Residue replacements in a nanobody against a four-helix bundle protein

The target was a four-helix bundle protein from Chloroflexota, possibly one domain of a larger chain.

Target sequence: MAGEKAKNYRDLIVWQSGIQLVKDVYILTGKFTDHEKFGLANQLRRAAVSIPSNIAEGQARGNGGDFRRFLLMAIGSLAEVDTQLVLAVELGYLEPAHAASLDPQITELRMKLYALIKSLPQRV

Starting nanobody (VHH): QLQLVESGGGLVQAGGSMRLSCAASGSISGYLMGWHRQAPGKQRELVAAIKGGDAFYDDSVKGRFTISRDNTKNTVYLQMNSLKVEDTAVYYCARLSLWDASKEYWGQGTQVTVSS

Predicted starting complex, target first:
Amino acid sequence: MAGEKAKNYRDLIVWQSGIQLVKDVYILTGKFTDHEKFGLANQLRRAAVSIPSNIAEGQARGNGGDFRRFLLMAIGSLAEVDTQLVLAVELGYLEPAHAASLDPQITELRMKLYALIKSLPQRV
Amino acid sequence: QLQLVESGGGLVQAGGSMRLSCAASGSISGYLMGWHRQAPGKQRELVAAIKGGDAFYDDSVKGRFTISRDNTKNTVYLQMNSLKVEDTAVYYCARLSLWDASKEYWGQGTQVTVSS
Repeated sequence: MAGEKAKNYRDLIVWQSGIQLVKDVYILTGKFTDHEKFGLANQLRRAAVSIPSNIAEGQARGNGGDFRRFLLMAIGSLAEVDTQLVLAVELGYLEPAHAASLDPQITELRMKLYALIKSLPQRV
Repeated sequence: QLQLVESGGGLVQAGGSMRLSCAASGSISGYLMGWHRQAPGKQRELVAAIKGGDAFYDDSVKGRFTISRDNTKNTVYLQMNSLKVEDTAVYYCARLSLWDASKEYWGQGTQVTVSS
């Protein structure tokens, strides 16, 4: 039976991309120019970690309705990361070029998350 | 093994239009198909994707590029309008997998050069 679709969430491309985004966010927030602004760095890291965490939890629940809901939460966390990167630049904690280095990853992850949601069975 | 062959690339002046085609050796029906591009010295980026009747675009190309598919010809298209020098890249067609990276299939790429 070569057609089995059961997969570990670690095989999901969006999960792997989420993990990489977390690593890059930790590196980037380590470069914040004002140590007193730790709060934003911590919020940004927490939002980033939530992305692969929600993908994993949604897949592990084993049904399309729950998976869709958790993927939408991952998209929400991705928007939070994007917003907090903008804020870090506007507040002068992060150089615009450093924040922009994540744009291809964020864009591709967002489009793949939406595409994954659309690929799930819609009939509830 | 699915094979993907891109065509239609070349040289075009800024403001011009170009249509890329991607012929698949097997069915693309029901699969997520995408166009990526990679400019010199840059990361490869997904610029457009299509699954069923739903299309997704990077903000930098939204309103200028249109992805479409013909399942009966197993072909995916990228219509590129209002081209900018920044659109210069090698464009790759892919049948993407959302569940298993080992099941993604990629074309060899076609060069698009936009001159000012």

All structures and effects on binding described here were computed by a prediction model, so they are plausible estimates rather than measurements. Numbering runs sequentially along each chain and follows no antibody scheme.

The starting design lay mainly along the target's last helix. In the binder's CDR1, L32 touched target A115. In CDR2, K51 met target S119, D54 met K118, F56 covered M111, Y114 and A115, and D58 hydrogen-bonded to T107. From the framework, H36 hydrogen-bonded to target E108, and L46 rested against E108 and M111. In CDR3, L98 lay against target K112, A115 and L116, while W99 reached K7, L12 and L116. Each design was made from, and compared with, the best one so far, called the template.

Design 1. D54→W/E104→V, when placed in the template, shifted predicted binding very unfavorably. Binder D54 had touched target K118, and E104 had grazed target I13 and K112. The variant could not be placed reliably. Removing two acids near lysines may have cost electrostatic attraction, though neither replacement could be blamed alone.

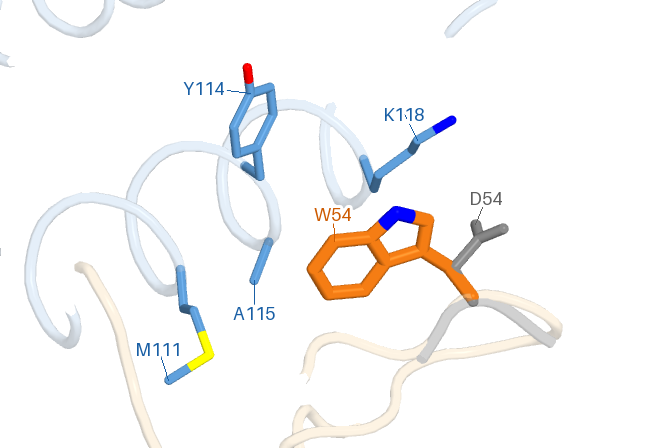
D54→W, laid onto the earlier pose near target M111, Y114, A115 and K118, with the old side chain gray, the new one orange and target residues blue. Each close-up shows one of several predicted models, with close polar atoms joined by dashes; only those that persist from model to model count as bonds in the text.

Design 2. Introducing L32→W/S97→I into the binder sharply lowered its predicted affinity. L32 had sat against target A115, while S97 had only brushed target I13. No dependable pose emerged, so crowding by the larger side chains remained a guess.

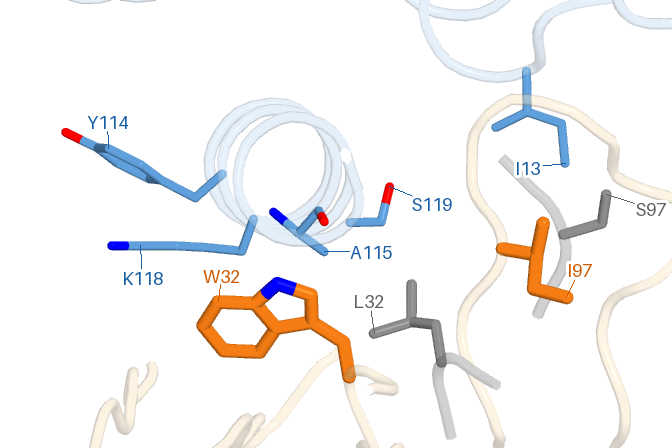
L32→W/S97→I with target I13, Y114, A115, K118 and S119.

Design 3. Per the model, F56→I probably lowered affinity for the target. Isoleucine kept the ring's partners, target M111, Y114 and A115, and also reached K118. Touching more residues was evidently not enough: a flat ring may have fitted this hydrophobic patch better than a branched chain.

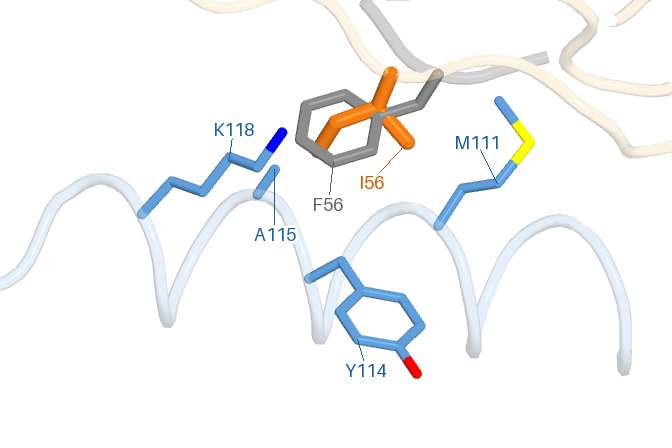
F56→I with target M111, Y114, A115 and K118.

Design 4. With E104→N, the binder was expected to bind less tightly. The glutamate had made only glancing contact with target I13 and K112, yet without it the pose became uncertain. Attraction to K112, which needs no close packing, could explain this and would also fit design 1.

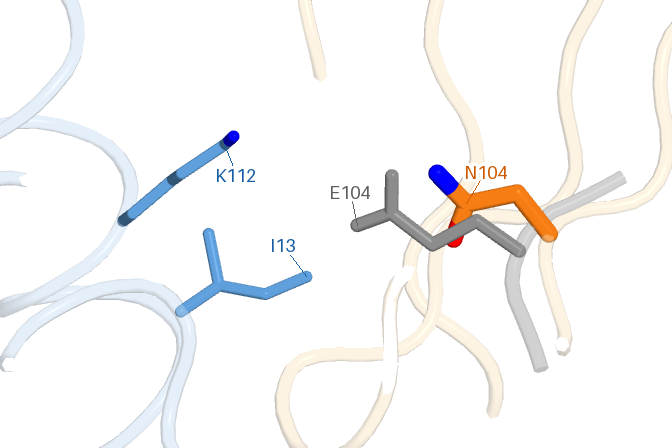
E104→N with target I13 and K112.

Design 5. Predicted binding by the D58→F/W99→Y variant surpassed that of the template. F58 still touched target T107 but could not hydrogen-bond to it. Y99 kept target L12 and L116, exchanged K7 for G3, and hydrogen-bonded to the backbone of G3 and E4. The pose shifted, and binder L32 gained target M111. Both replacements were carried forward, their separate contributions unknown.

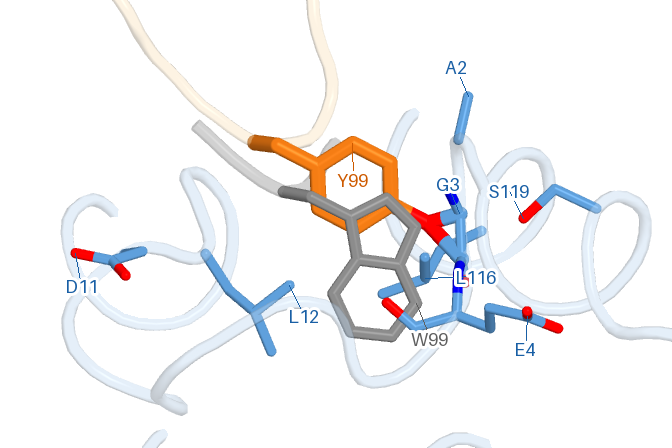
W99→Y with target G3, E4, L12 and L116.

Design 6. K51→F was a probable improvement in modelled binding. Lysine had by now scarcely reached target S119, whereas phenylalanine lay against A115, K118 and S119. Added packing, and perhaps less positive charge beside target K118, seemed to outweigh the loss of binder Y99's bond to target E4. This design became the template.

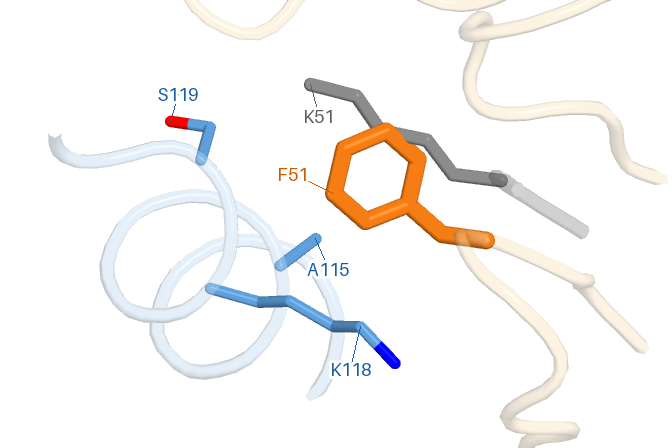
K51→F with target A115, K118 and S119.

Design 7. Y99→F, when placed in the template, left predicted binding about where it was. In this template, tyrosine touched target L12 and L116 and hydrogen-bonded to S119. Phenylalanine kept both leucines and added target E4 and A6. The S119 bond disappeared, as did one from binder Q43 to the backbone of target S101. The hydroxyl thus appeared dispensable, but without a gain, Y99 stayed.

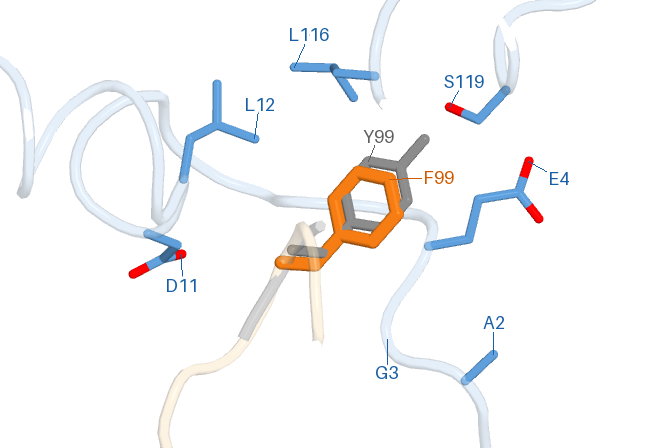
Y99→F with target E4, L12, L116 and S119.

Design 8. Introducing S97→D/A101→G into the binder lowered its predicted affinity. Position 97 remained marginal, while glycine gave up alanine's contact with target I13. The binder shifted, gaining contacts through F58, L96 and L98, but Q43 left target S101 and P104, and Y99 left target L12. Glycine may have loosened the loop, although its effect was not isolated.

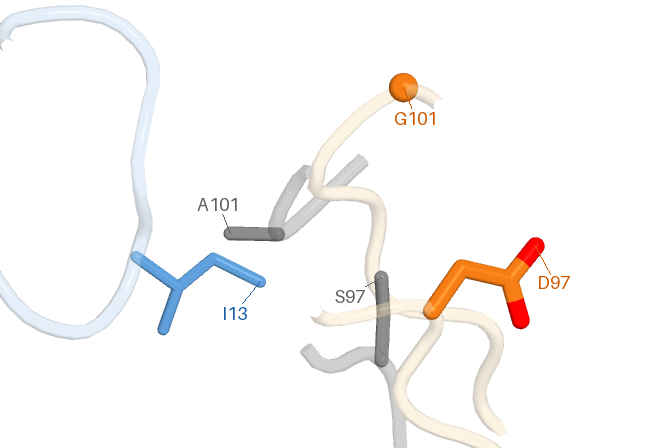
S97→D/A101→G with target I13.

Design 9. Per the model, L32→K/L98→Q probably lowered affinity greatly. L32 had covered target M111 and A115, and L98 had covered K112, A115 and L116. The variant found no trustworthy pose. Polar side chains are costly to bury, which plausibly made this pair a poor match for a largely hydrophobic helix face.

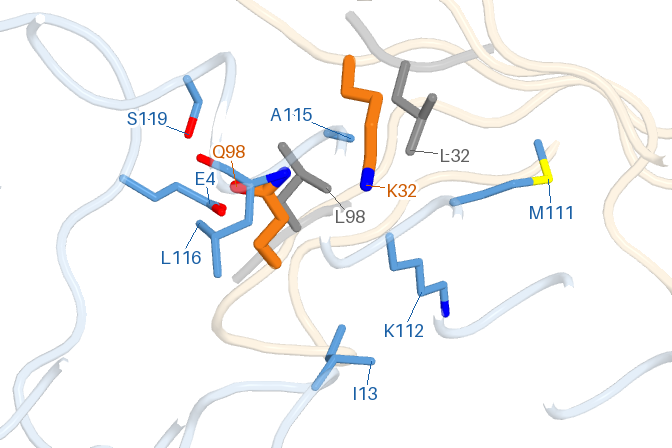
L32→K/L98→Q with target M111, K112, A115 and L116.

Design 10. With F56→L/S97→R, the binder was expected to bind less tightly. L56 retained target M111 and Y114, and R97 pressed against target I13, which serine had only skimmed. However, binder L32 lost target M111, Q43 lost P104, and H36 lost its bond to E108. The result was consistent with a preference for a ring at 56, though arginine could also have contributed.

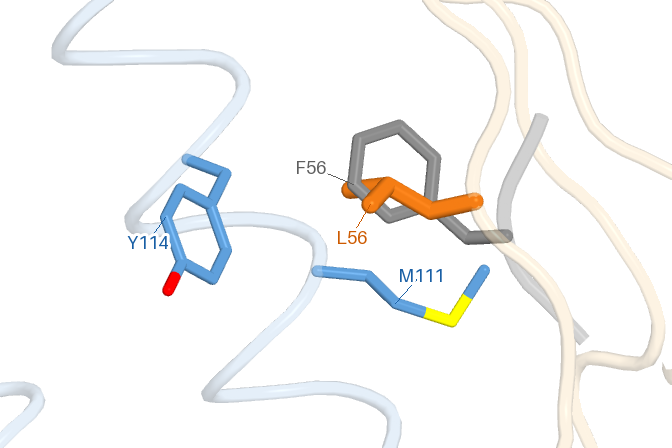
F56→L with target M111 and Y114.

Design 11. Predicted binding by the A101→I variant resembled that of the template. Both side chains touched target I13, and the larger one found no new partner. A methyl group apparently sufficed, and A101 was retained.

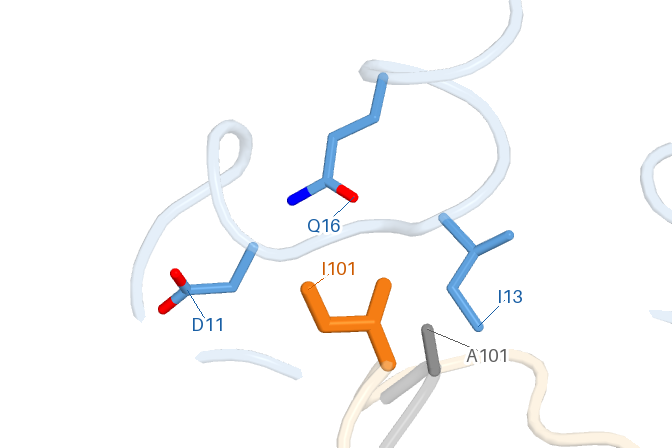
A101→I with target D11, I13 and Q16.

Design 12. Y57→V/Y99→G was a probable large impairment of modelled binding. Position 57 had no lasting target contact before or after. G99 formed backbone hydrogen bonds with target I13 and V14, but surrendered tyrosine's contacts with L12, L116 and S119. Binder L32 also left target A115, and Q43 left S101 and P104. Losing the ring at 99 was a plausible cause, although V57 might have disturbed the binder's own structure.

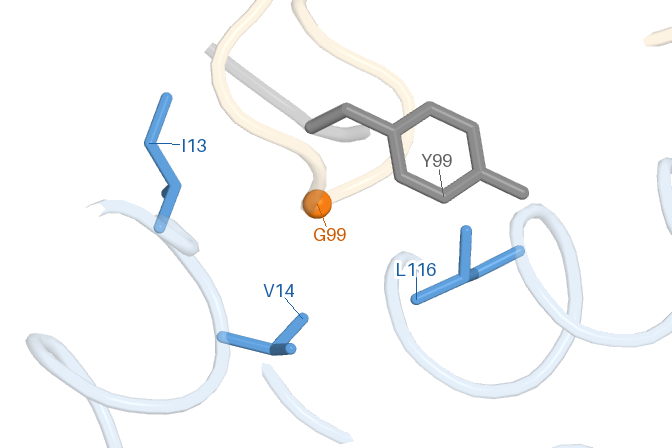
Y99→G, with the old binder laid onto the new pose, near target I13, V14 and L116.

Design 13. G52→D/Y99→L, when placed in the template, shifted predicted binding unfavorably. G52's backbone had hydrogen-bonded to target K118, whereas aspartate rested against that lysine without a salt bridge. L99 touched target E4 and K5 instead of L12, L116 and S119, suggesting that hydrophobicity alone might not hold this position in place.

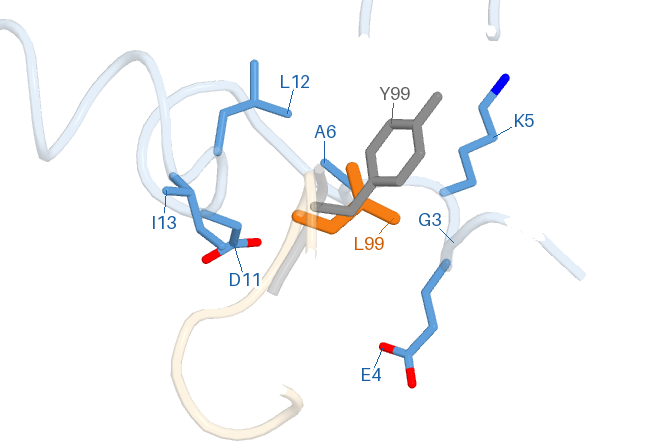
Y99→L with target E4, K5 and L12.

Design 14. Introducing G52→W into the binder kept its predicted affinity about the same. Packing against target K118 replaced the backbone hydrogen bond, apparently an even trade. The position tolerated bulk, but the template kept glycine.

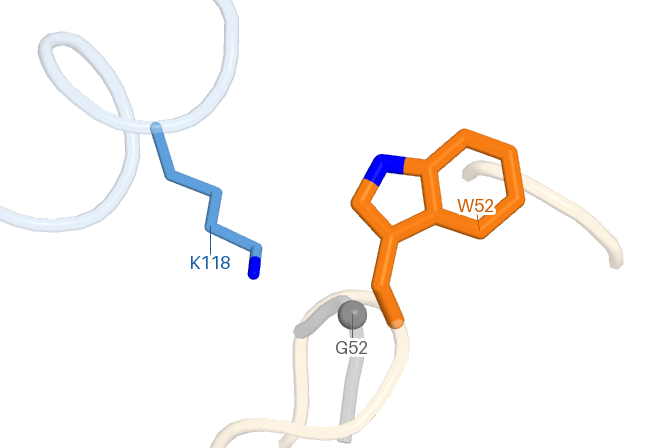
G52→W with target K118.

Design 15. Per the model, L96→E/S97→D probably boosted affinity. L96 had hardly reached target M111 and K112, whereas E96 formed a salt bridge with K112 and lay against I13. D97 only grazed I13. As the pose shifted, binder L32 moved from target M111 and A115 to K112, F56 gained A115, and H36 lost its bond to E108. Binder D100 also approached the like-charged target D11. The salt bridge was the likeliest benefit, though E96 was never tested alone. Both replacements entered the template.

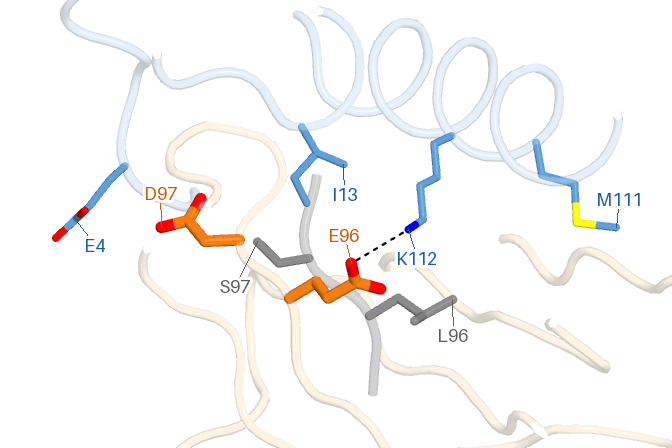
L96→E/S97→D with target I13, M111 and K112.

Design 16. With F58→D, the binder was expected to bind more tightly. Both residues touched target T107, and binder Q43 regained its bond to the backbone of target S101. The local contact did not explain the gain. This return to the starting residue was carried forward, showing why each half of a successful pair deserves its own test.

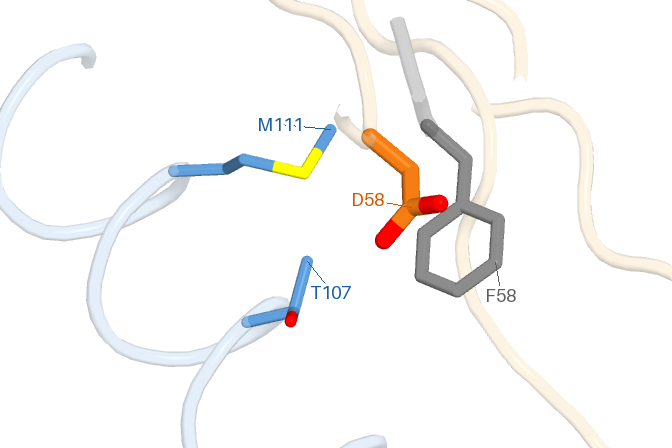
F58→D with target T107 and M111.

Design 17. Predicted binding by the L32→D/A49→M variant trailed far behind that of the template. L32 had leaned on target K112, but aspartate held no stable contact despite its complementary charge. A49 had just brushed target M111, while M49 reached K112 and A115. Binder L98 also gained K112. Either the lost leucine packing or methionine's added bulk could have been responsible.

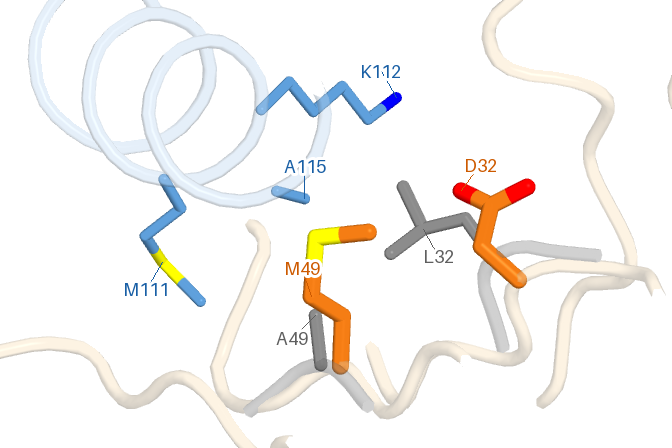
L32→D/A49→M with target M111, K112 and A115.

Design 18. Y99→W was a probable wash for modelled binding. Tryptophan kept target L12, L116 and the hydrogen bond to S119, and reached F67 and L120. Binder L98, however, lost a backbone hydrogen bond with target I13, perhaps offsetting the added packing. The template kept tyrosine.

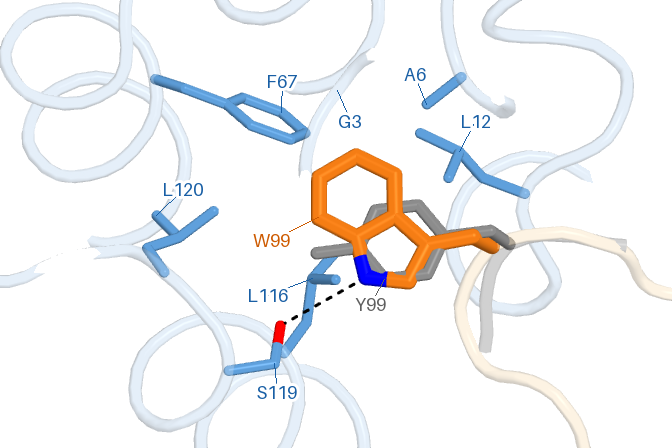
Y99→W with target L12, F67, L116, S119 and L120.

Design 19. E96→H/Y99→G, when placed in the template, shifted predicted binding very unfavorably. H96 touched target K112 without the salt bridge, and G99 scarcely reached target L12 and L116. Binder L98 lost its backbone bond with target I13. New contacts elsewhere, including a salt bridge from binder D54 to target K118, apparently could not make up for weakening CDR3 at two points.

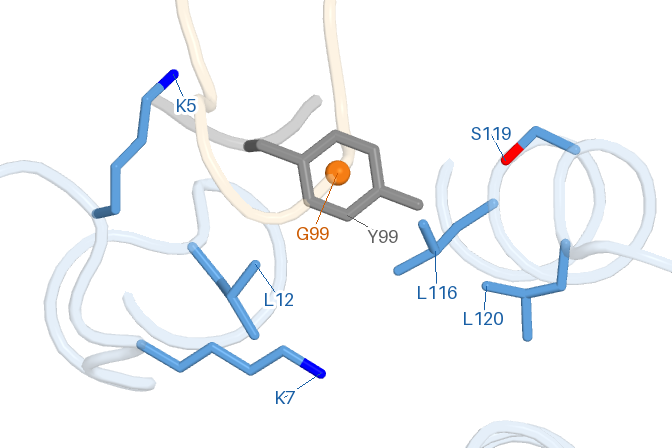
Y99→G with target L12, L116, S119 and L120.

The best overall was design 16, which carried K51→F/L96→E/S97→D/W99→Y relative to the start. Its predicted binding was far better than the starting design's, and its interface was modelled with confidence.

Final sequence: QLQLVESGGGLVQAGGSMRLSCAASGSISGYLMGWHRQAPGKQRELVAAIFGGDAFYDDSVKGRFTISRDNTKNTVYLQMNSLKVEDTAVYYCAREDLYDASKEYWGQGTQVTVSS

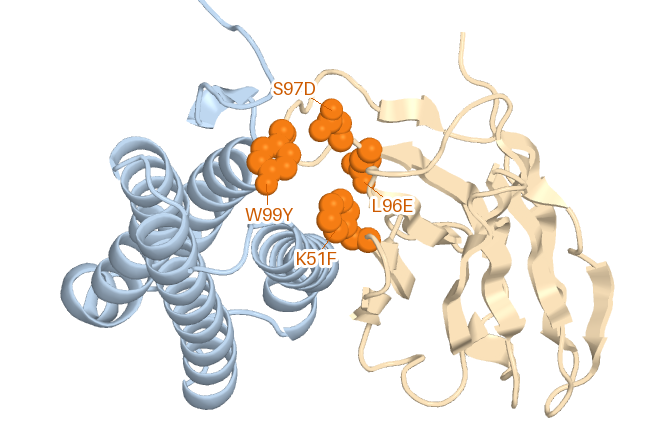
The whole final complex, with the target pale blue, the binder pale orange and side chains that differ from the start as orange spheres.

Against this target, the predictions favored hydrophobic coverage of the last helix and nearby L12. Binder position 99 did best with an aromatic ring against target L12 and L116, with tyrosine, phenylalanine and tryptophan performing similarly. Phenylalanine was preferred at 56, over target M111, Y114 and A115, and at 51, near target S119. Binder L32, L46 and L98 completed this surface, although 32 and 98 were only varied in pairs and 46 never was.

Around that core, the predictions favored acids at particular binder positions: E96 bridging to target K112, introduced together with D97, then D58 beside target T107, and the original E104. In the final model, backbone bonds from binder L98 and A101 to target I13 and D11 also secured CDR3.

Extra bulk at binder 52 or 101 brought no predicted gain. The changes to avoid were an aliphatic residue at 56 and loss of the acid at 104, along with, on the weaker evidence of paired replacements, glycine or leucine at 99, a charged or very large residue at 32, and glutamine at 98.